The starting design is a 64-residue minibinder that lays its second and third helices against the DH domain of human FYVE, RhoGEF and PH domain-containing protein 6.

Target: KVHHIAKEIMSSEKVFVDVLKLLHIDFRDAVAHASRQLGKPVIEDRILNQILYYLPQLYELNRDLLKELEERMLHWTEQQRIADIFVKKGPYLKMYSTYIKEFDKNIALLDEQCKKNPGFAAVVREFEMSPRCANLALKHYLLKPVQRIPQYRLLLTDYLKNLIEDAGDYRDTQDALAVVIEVANHANDT

Starting design: MTLEERFQRLKRFFRENGYGFIADELERQLRELIKEDPSFADQYIELLEILMEAVKERKRREAQ

Folding the sequences together gives this model.
């Protein structure tokens, strides 16, 4: 069952990285395309960067995490480990706390721009109707990083429950859970 | 307040302030956490309370 849970951790990470790619790459490309057709920026770069705050950094972090998980799944044995990956990335997971704290400001900015900038609003609507968005609102995808931290906690707790105490991954899984807990605990430091 | 009471307050607040999609998407996830890992649920609820306070502050500024 450990292998099944590890596979679930990897597969859910792949889905999450696809969401980050949709936001950081695909949506930015849609905006850039519209700006080229218009002959001028459809929205100021500064404003777009604030709406998508931290998403480039989250994408890079989680793409690398996924790559390491995929390598471990390709070479799975009964002695395989995955929790050390989370421990190593731990210092960077603090960015999720900041993302949550800035979320309201960024959603409000998105809404304001859609109300007063018809060109940008049209880009957003067209993007949301595209097959890659499955007709879900951009806000649905922007919420996913907020949801991922508790998801990691649940998945790693389930993983730990299925490890014997002598397993090579046992201590690192405890440490990984401690890192996820610290992300939630230290969000208030700023 | 209990974790459940704080969660219900957060849900009500978000629904009343244009963030109903947060309340809906987090309902299942957070309820499982409260049952399985109350210590972590407390910390995560605290993060959501920070978001709630940020929304309150923005709306207060907009009313001026």
């Amino acid at each position: 069952k450990v292998h099944h849970i590890a596979k679930e951790i990897m597969s859910s990470e792949k889905v999450f990285v696809d969401v980050l790619k949709l936001l950081h790459i695909d949506f930015r490309d849609a905006v850039a395309h519209a700006s080229r057709q218009l002959g001028k920026p459809v929205i100021e770069d500064r404003i777009l960067n604030q709406i998508l705050y931290y998403l480039p950094q989250l994408y890079e972090l989680n793409r690398d995490l996924l790559k390491e998980l995929e390598e471990r799944m390709l070479h799975w044995t009964e002695q395989q480990r995955i929790a050390d990956i989370f421990v190593k990335k731990g210092p960077y997971l603090k960015m999720y706390s900041t993302y949550i704290k800035e979320f309201d400001k960024n959603i409000a900015l998105l809404d304001e721009q859609c109300k007063k900038n018809p060109g940008f609003a049209a880009v957003v609507r067209e993007f949301e109707m595209s097959p890659r968005c499955a007709n879900l609102a951009l806000k649905h995808y922007l919420l996913k990083p907020v949801q991922r931290i508790p998801q990691y906690r649940l998945l790693l707790t389930d993983y730990l429950k299925n490890l014997i105490e002598d397993a090579g991954d046992y201590r690192d899984t405890q440490d990984a859970l401690a890192v996820v807990i610290e992300v939630a605990n230290h969000a208030n430091d700023t | 307040m209990t974790l459940e009471e704080r969660f219900q307050r957060l849900k009500r607040f978000f629904r009343e302030n244009g963030y109903g999609f947060i309340a809906d998407e987090l309902e299942r996830q957070l309820r499982e956490l409260i049952k399985e890992d109350p210590s972590f649920a407390d910390q995560y609820i605290e993060l959501l309370e920070i978001l709630m306070e940020a929304v309150k502050e923005r709306k207060r500024r907009e009313a001026q």

Binder F21 and I22 rest on target L143, while E25 hydrogen-bonds to target H140 and Q147. Binder Y19 and R58 engage target D104, and binder F40 lies against target P150, R153, V180 and I181. All structures and outcomes here are computed, not measured. The starting design is the first lead.

## Trial 1

Q: Binder Q29 hydrogen-bonds to the backbone of target Q147, and binder Q43 grazes target I181, A184 and N185. How does binding shift, if at all, with Q29E/Q43F?

A: Predicted binding shifts sharply upward, making this the current lead. E29 loses the hydrogen bond, but F43 settles against target I149, P150, R153, V180, I181 and A184. Covering this largely nonpolar patch with a ring probably helps, though neither replacement is tested alone.

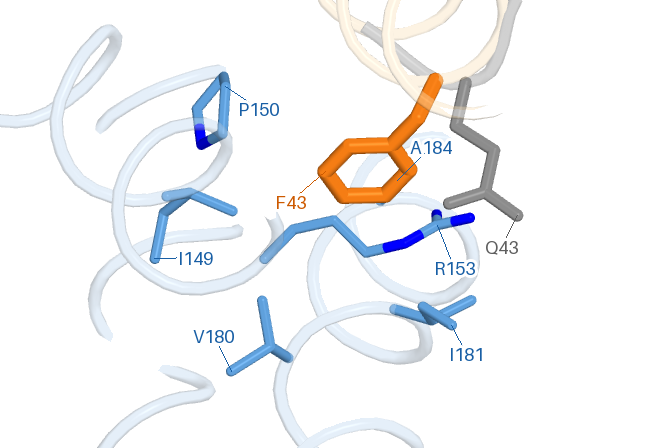
Q43F (old side chain gray, new orange) with target I149, P150, R153, V180, I181 and A184 (blue), the old binder overlaid on the new pose. These views use one predicted model apiece and draw its polar contacts as dashes; the discussion ignores those that don't recur across predictions.

## Trial 2

Q: Binder loop residue D37 now brushes target L154. Does D37Y bind less or more avidly than the current lead?

A: Less avidly, by prediction, so D37 stays. Y37 leans on target L154, but binder E25 and S39 lose hydrogen bonds to target Q147 and R153, respectively, which may outweigh the added packing.

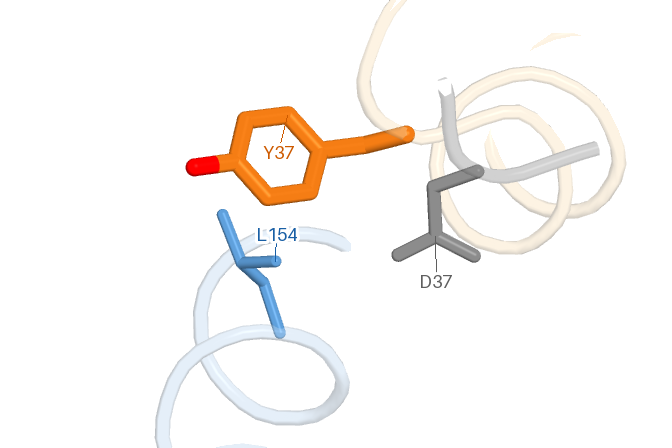
D37Y beside target L154.

## Trial 3

Q: Binder L47, in helix 3, contacts target I149, P150 and A184. Gain, loss or no change from L47I?

A: A predicted gain, carried forward. I47 trades target A184 for I100, which binder I50 and L51 now also reach. Branching nearer the backbone may improve the helix's fit.

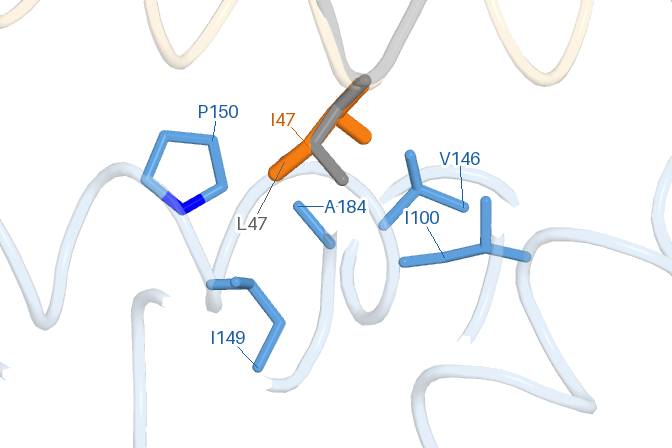
L47I among target I100, V146, I149, P150 and A184.

## Trial 4

Q: Binder I50, a turn further along, touches target I100, A187 and N188. Is I50H a stronger binder, a weaker one, or unchanged?

A: Essentially unchanged in the model, so I50 stays. H50 hydrogen-bonds to target N188, but packing against target I100 disappears, perhaps cancelling any benefit.

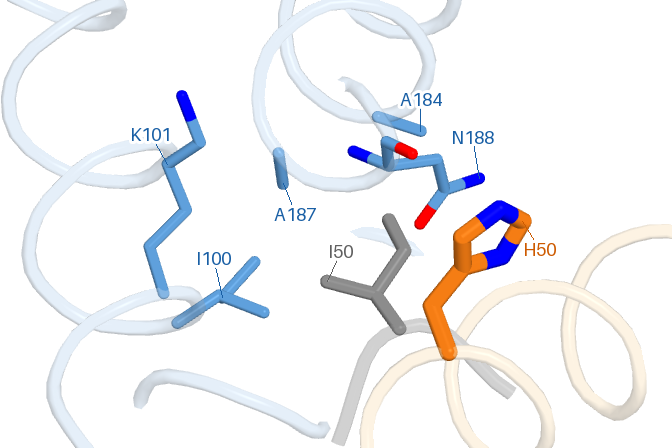
I50H near target I100, A187 and N188.

## Trial 5

Q: In binder helix 3, S39 grazes target R153, F40 rests on target P150 and L154, and A54 skims target K101 and D104. Does binding survive S39E/F40G/A54L intact?

A: Yes, and it is predicted to improve, so all three join the current lead. E39 and G40 make only glancing contact, while L54 meets target K101, plausibly along its hydrocarbon stem. Binder E29 gains a hydrogen bond to target Q147 and binder L33 reaches target L154, although contacts with target I100 vanish. No single replacement can take the credit.

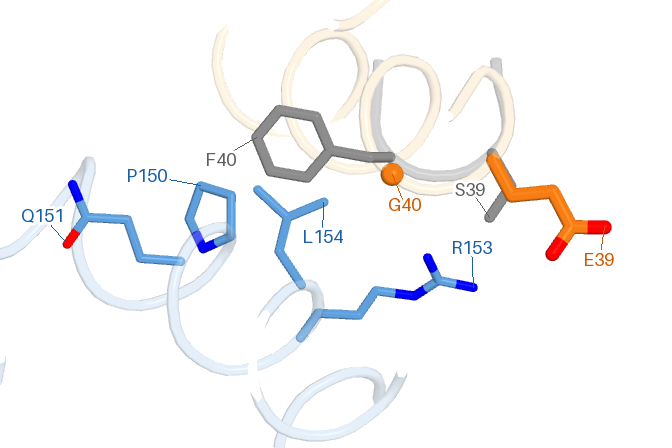
F40G and S39E near target P150, Q151, R153 and L154.

## Trial 6

Q: Binder G40 scarcely reaches target R153 and L154. What happens to predicted affinity with G40L?

A: Predicted affinity holds about steady, and G40 remains. L40 contacts target P150, R153 and L154, but binder L33 leaves target L154, suggesting that one contact substitutes for another.

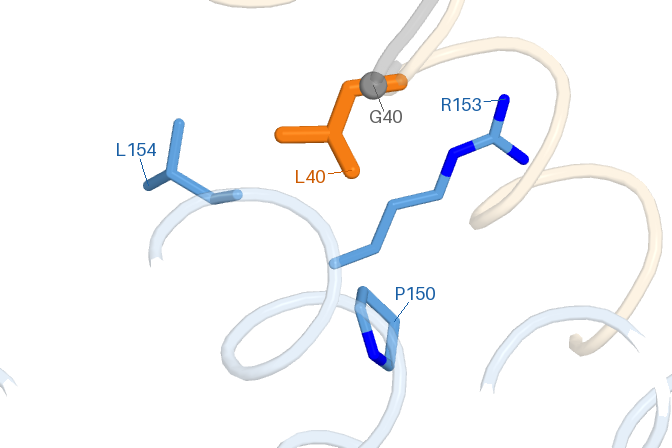
G40L with target P150, R153 and L154.

## Trial 7

Q: G40Y puts an aromatic ring at the same lightly engaged position. Does binding shift?

A: Predicted binding hardly shifts, so G40 stays. Y40 meets target P150 and L154, while binder L33 again loses its contact and E29 its hydrogen bond. Bulk here seems to bring no net benefit.

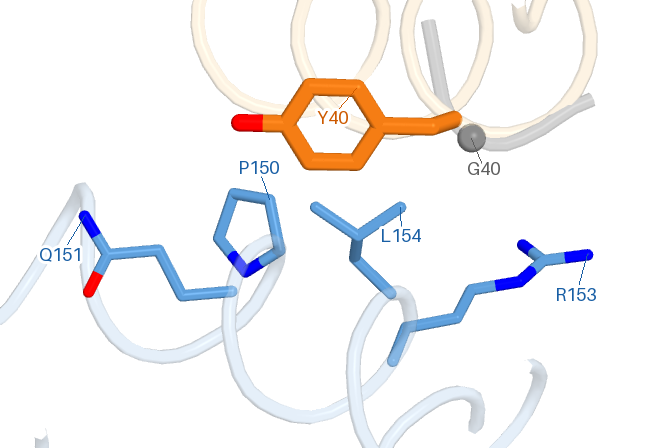
G40Y with target P150, Q151, R153 and L154.

## Trial 8

Q: Binder F21, in helix 2, lies against target F103, K139 and L143. Does F21D bind less or more avidly than the current lead?

A: Less avidly in the model, so F21 is retained. D21 only brushes target A137. A short, charged side chain probably cannot replace the ring's nonpolar coverage, even with a lysine nearby.

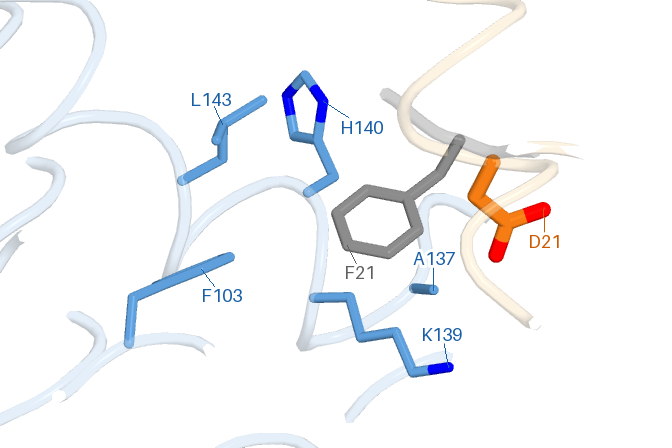
F21D near target F103, A137, K139 and L143.

## Trial 9

Q: Binder I50 now rests on target A187 and N188. Gain, loss or no change from I50E?

A: No appreciable change is predicted, and I50 stays. E50 still touches target A187. As with histidine, the position appears to tolerate a polar side chain.

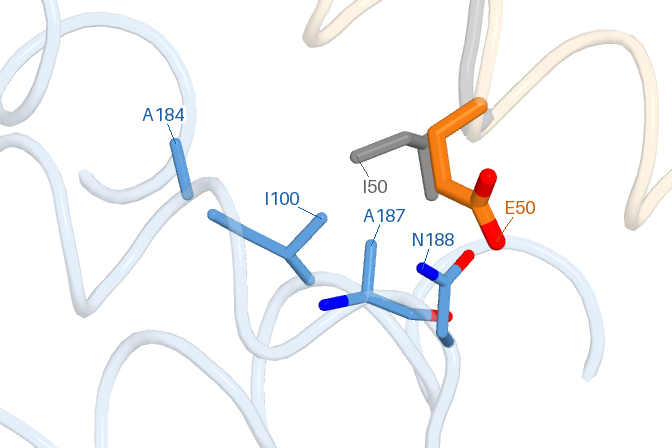
I50E near target I100, A184, A187 and N188.

## Trial 10

Q: Binder D37 skims target L154, and binder I50 contacts target A187 and N188. Where does D37M/I50L belong: stronger binder, weaker binder, or no change?

A: A much weaker predicted binder, so neither replacement is kept. The binder cannot be placed reliably, leaving no contacts to explain the drop. Both variants lacking D37 fare worse, but I50L could also be responsible here.

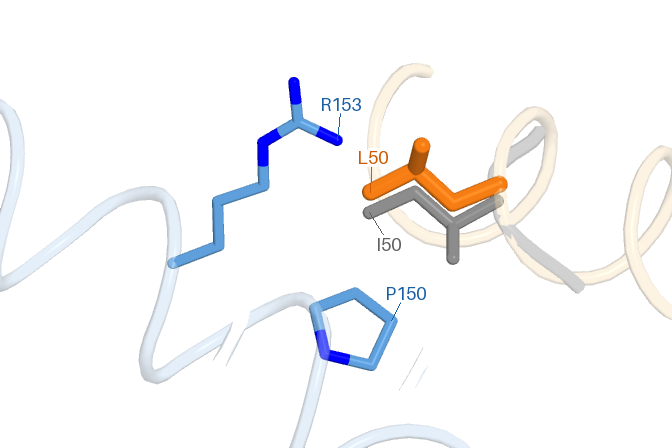
I50L with target P150 and R153, the old binder overlaid on the new pose.

## Trial 11

Q: Binder L48, in helix 3, just reaches target V146. Does binding survive L48F intact?

A: Yes, with a slight predicted improvement, and this becomes the current lead. F48 spans target L143, V146 and Q147. The larger ring probably fills spare room, perhaps partly offset as binder E29 loses its hydrogen bond and I47 its contact with target I149.

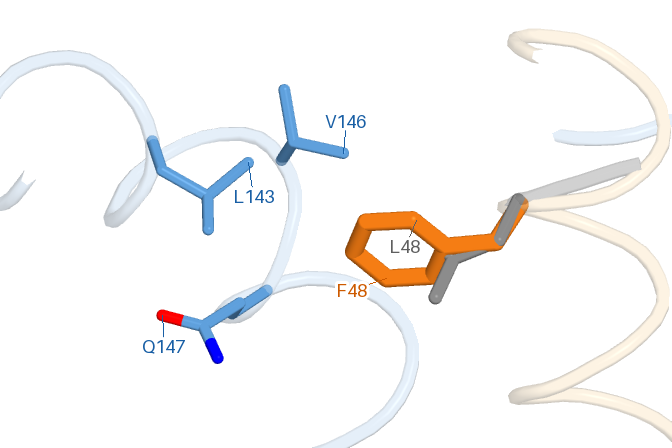
L48F against target L143, V146 and Q147.

## Trial 12

Q: Binder F43 covers the patch around target I149 and I181, while binder R58 touches target A108 and forms a salt bridge with target D104. How does predicted affinity respond to F43E/R58A?

A: Predicted affinity falls steeply, and the current lead stands. The binder adopts a different pose, with E43 near the like-charged target E8 and A58 making no lasting contact. Charging a hydrophobic anchor and removing a salt bridge could each contribute.

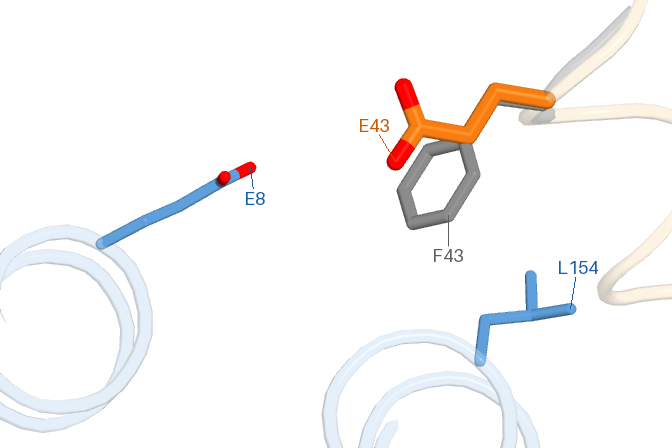
F43E with target E8 and L154, the old binder overlaid on the new pose.

## Trial 13

Q: Binder V55, late in helix 3, sits against target D104. Which way, if any, does V55A shift binding?

A: Computed binding stays about level, and V55 remains. A55 only grazes target D104, while binder F21 and L51 pick up contacts elsewhere. Valine's contact with a charged residue probably contributes little.

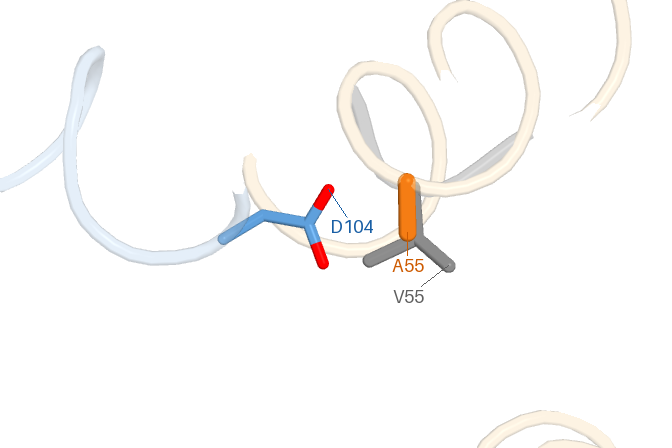
V55A beside target D104.

## Trial 14

Q: Binder I22, in helix 2, touches target L143, and binder L51, in helix 3, touches target F103. Does I22H/L51E bind less or more avidly than the current lead?

A: Far less avidly, by prediction, and both are dropped. No dependable pose emerges to explain why. Polar side chains facing nonpolar residues are a plausible cause, but their separate effects are unknown.

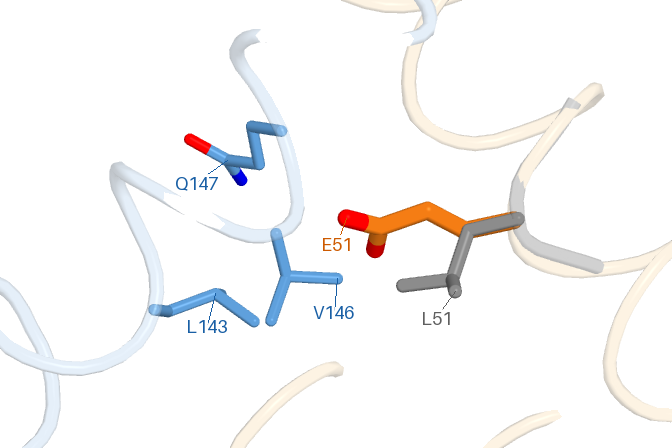
L51E with target L143, V146 and Q147, the old binder overlaid on the new pose.

## Trial 15

Q: Binder F21 contacts target K139 and L143, and binder R58 pairs with target D104. Gain, loss or no change from F21G/R58H?

A: A predicted loss, so the current lead stands. G21 makes no stable contact. H58 hydrogen-bonds to target D104 in place of the salt bridge, and binder Y19 loses its own bond to that aspartate. Losing the ring may hurt, as F21D suggests, but R58H may share the cost.

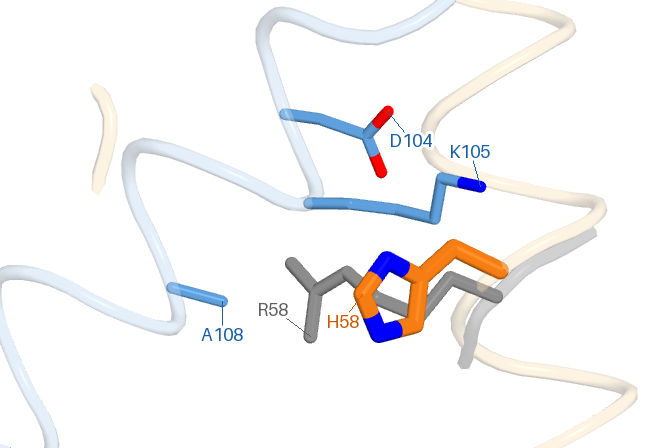
R58H near target D104, K105 and A108.

## The final design

The best design comes from trial 11 and carries Q29E/S39E/F40G/Q43F/L47I/L48F/A54L. It is predicted to bind far better than the start, with a confidently modelled interface.

Final design: MTLEERFQRLKRFFRENGYGFIADELERELRELIKEDPEGADFYIEIFEILMELVKERKRREAQ

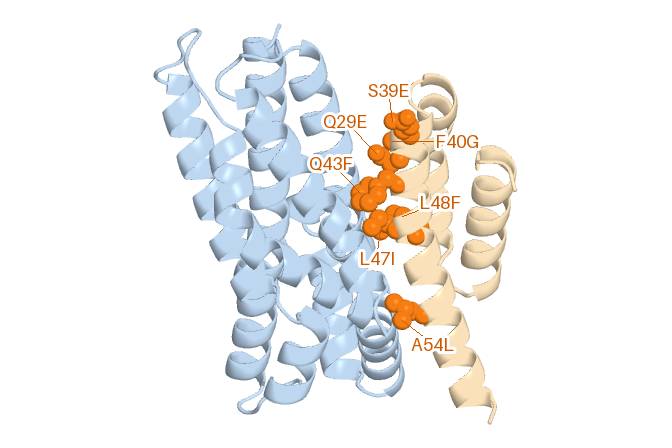
The final complex, with the target pale blue, the binder pale orange and side chains that differ from the start as orange spheres.

The predictions favor a nonpolar face on binder helix 3: phenylalanine at 43 over the patch around target I149 and I181, isoleucine at 47 and, more modestly, phenylalanine at 48. In helix 2 they favor a ring at 21 against target K139 and L143. The best design also keeps aliphatic side chains at 22, 51 and 54, with Y19 and R58 as partners for target D104 and E25 for target H140 and Q147, though none of these is tested alone.

Binder positions 40, 50 and 55 look more tolerant. The predictions argue against tyrosine in place of binder D37, against losing the ring at 21, and against combinations that put charge at the nonpolar contacts 43 or 51 or give up the salt bridge at 58.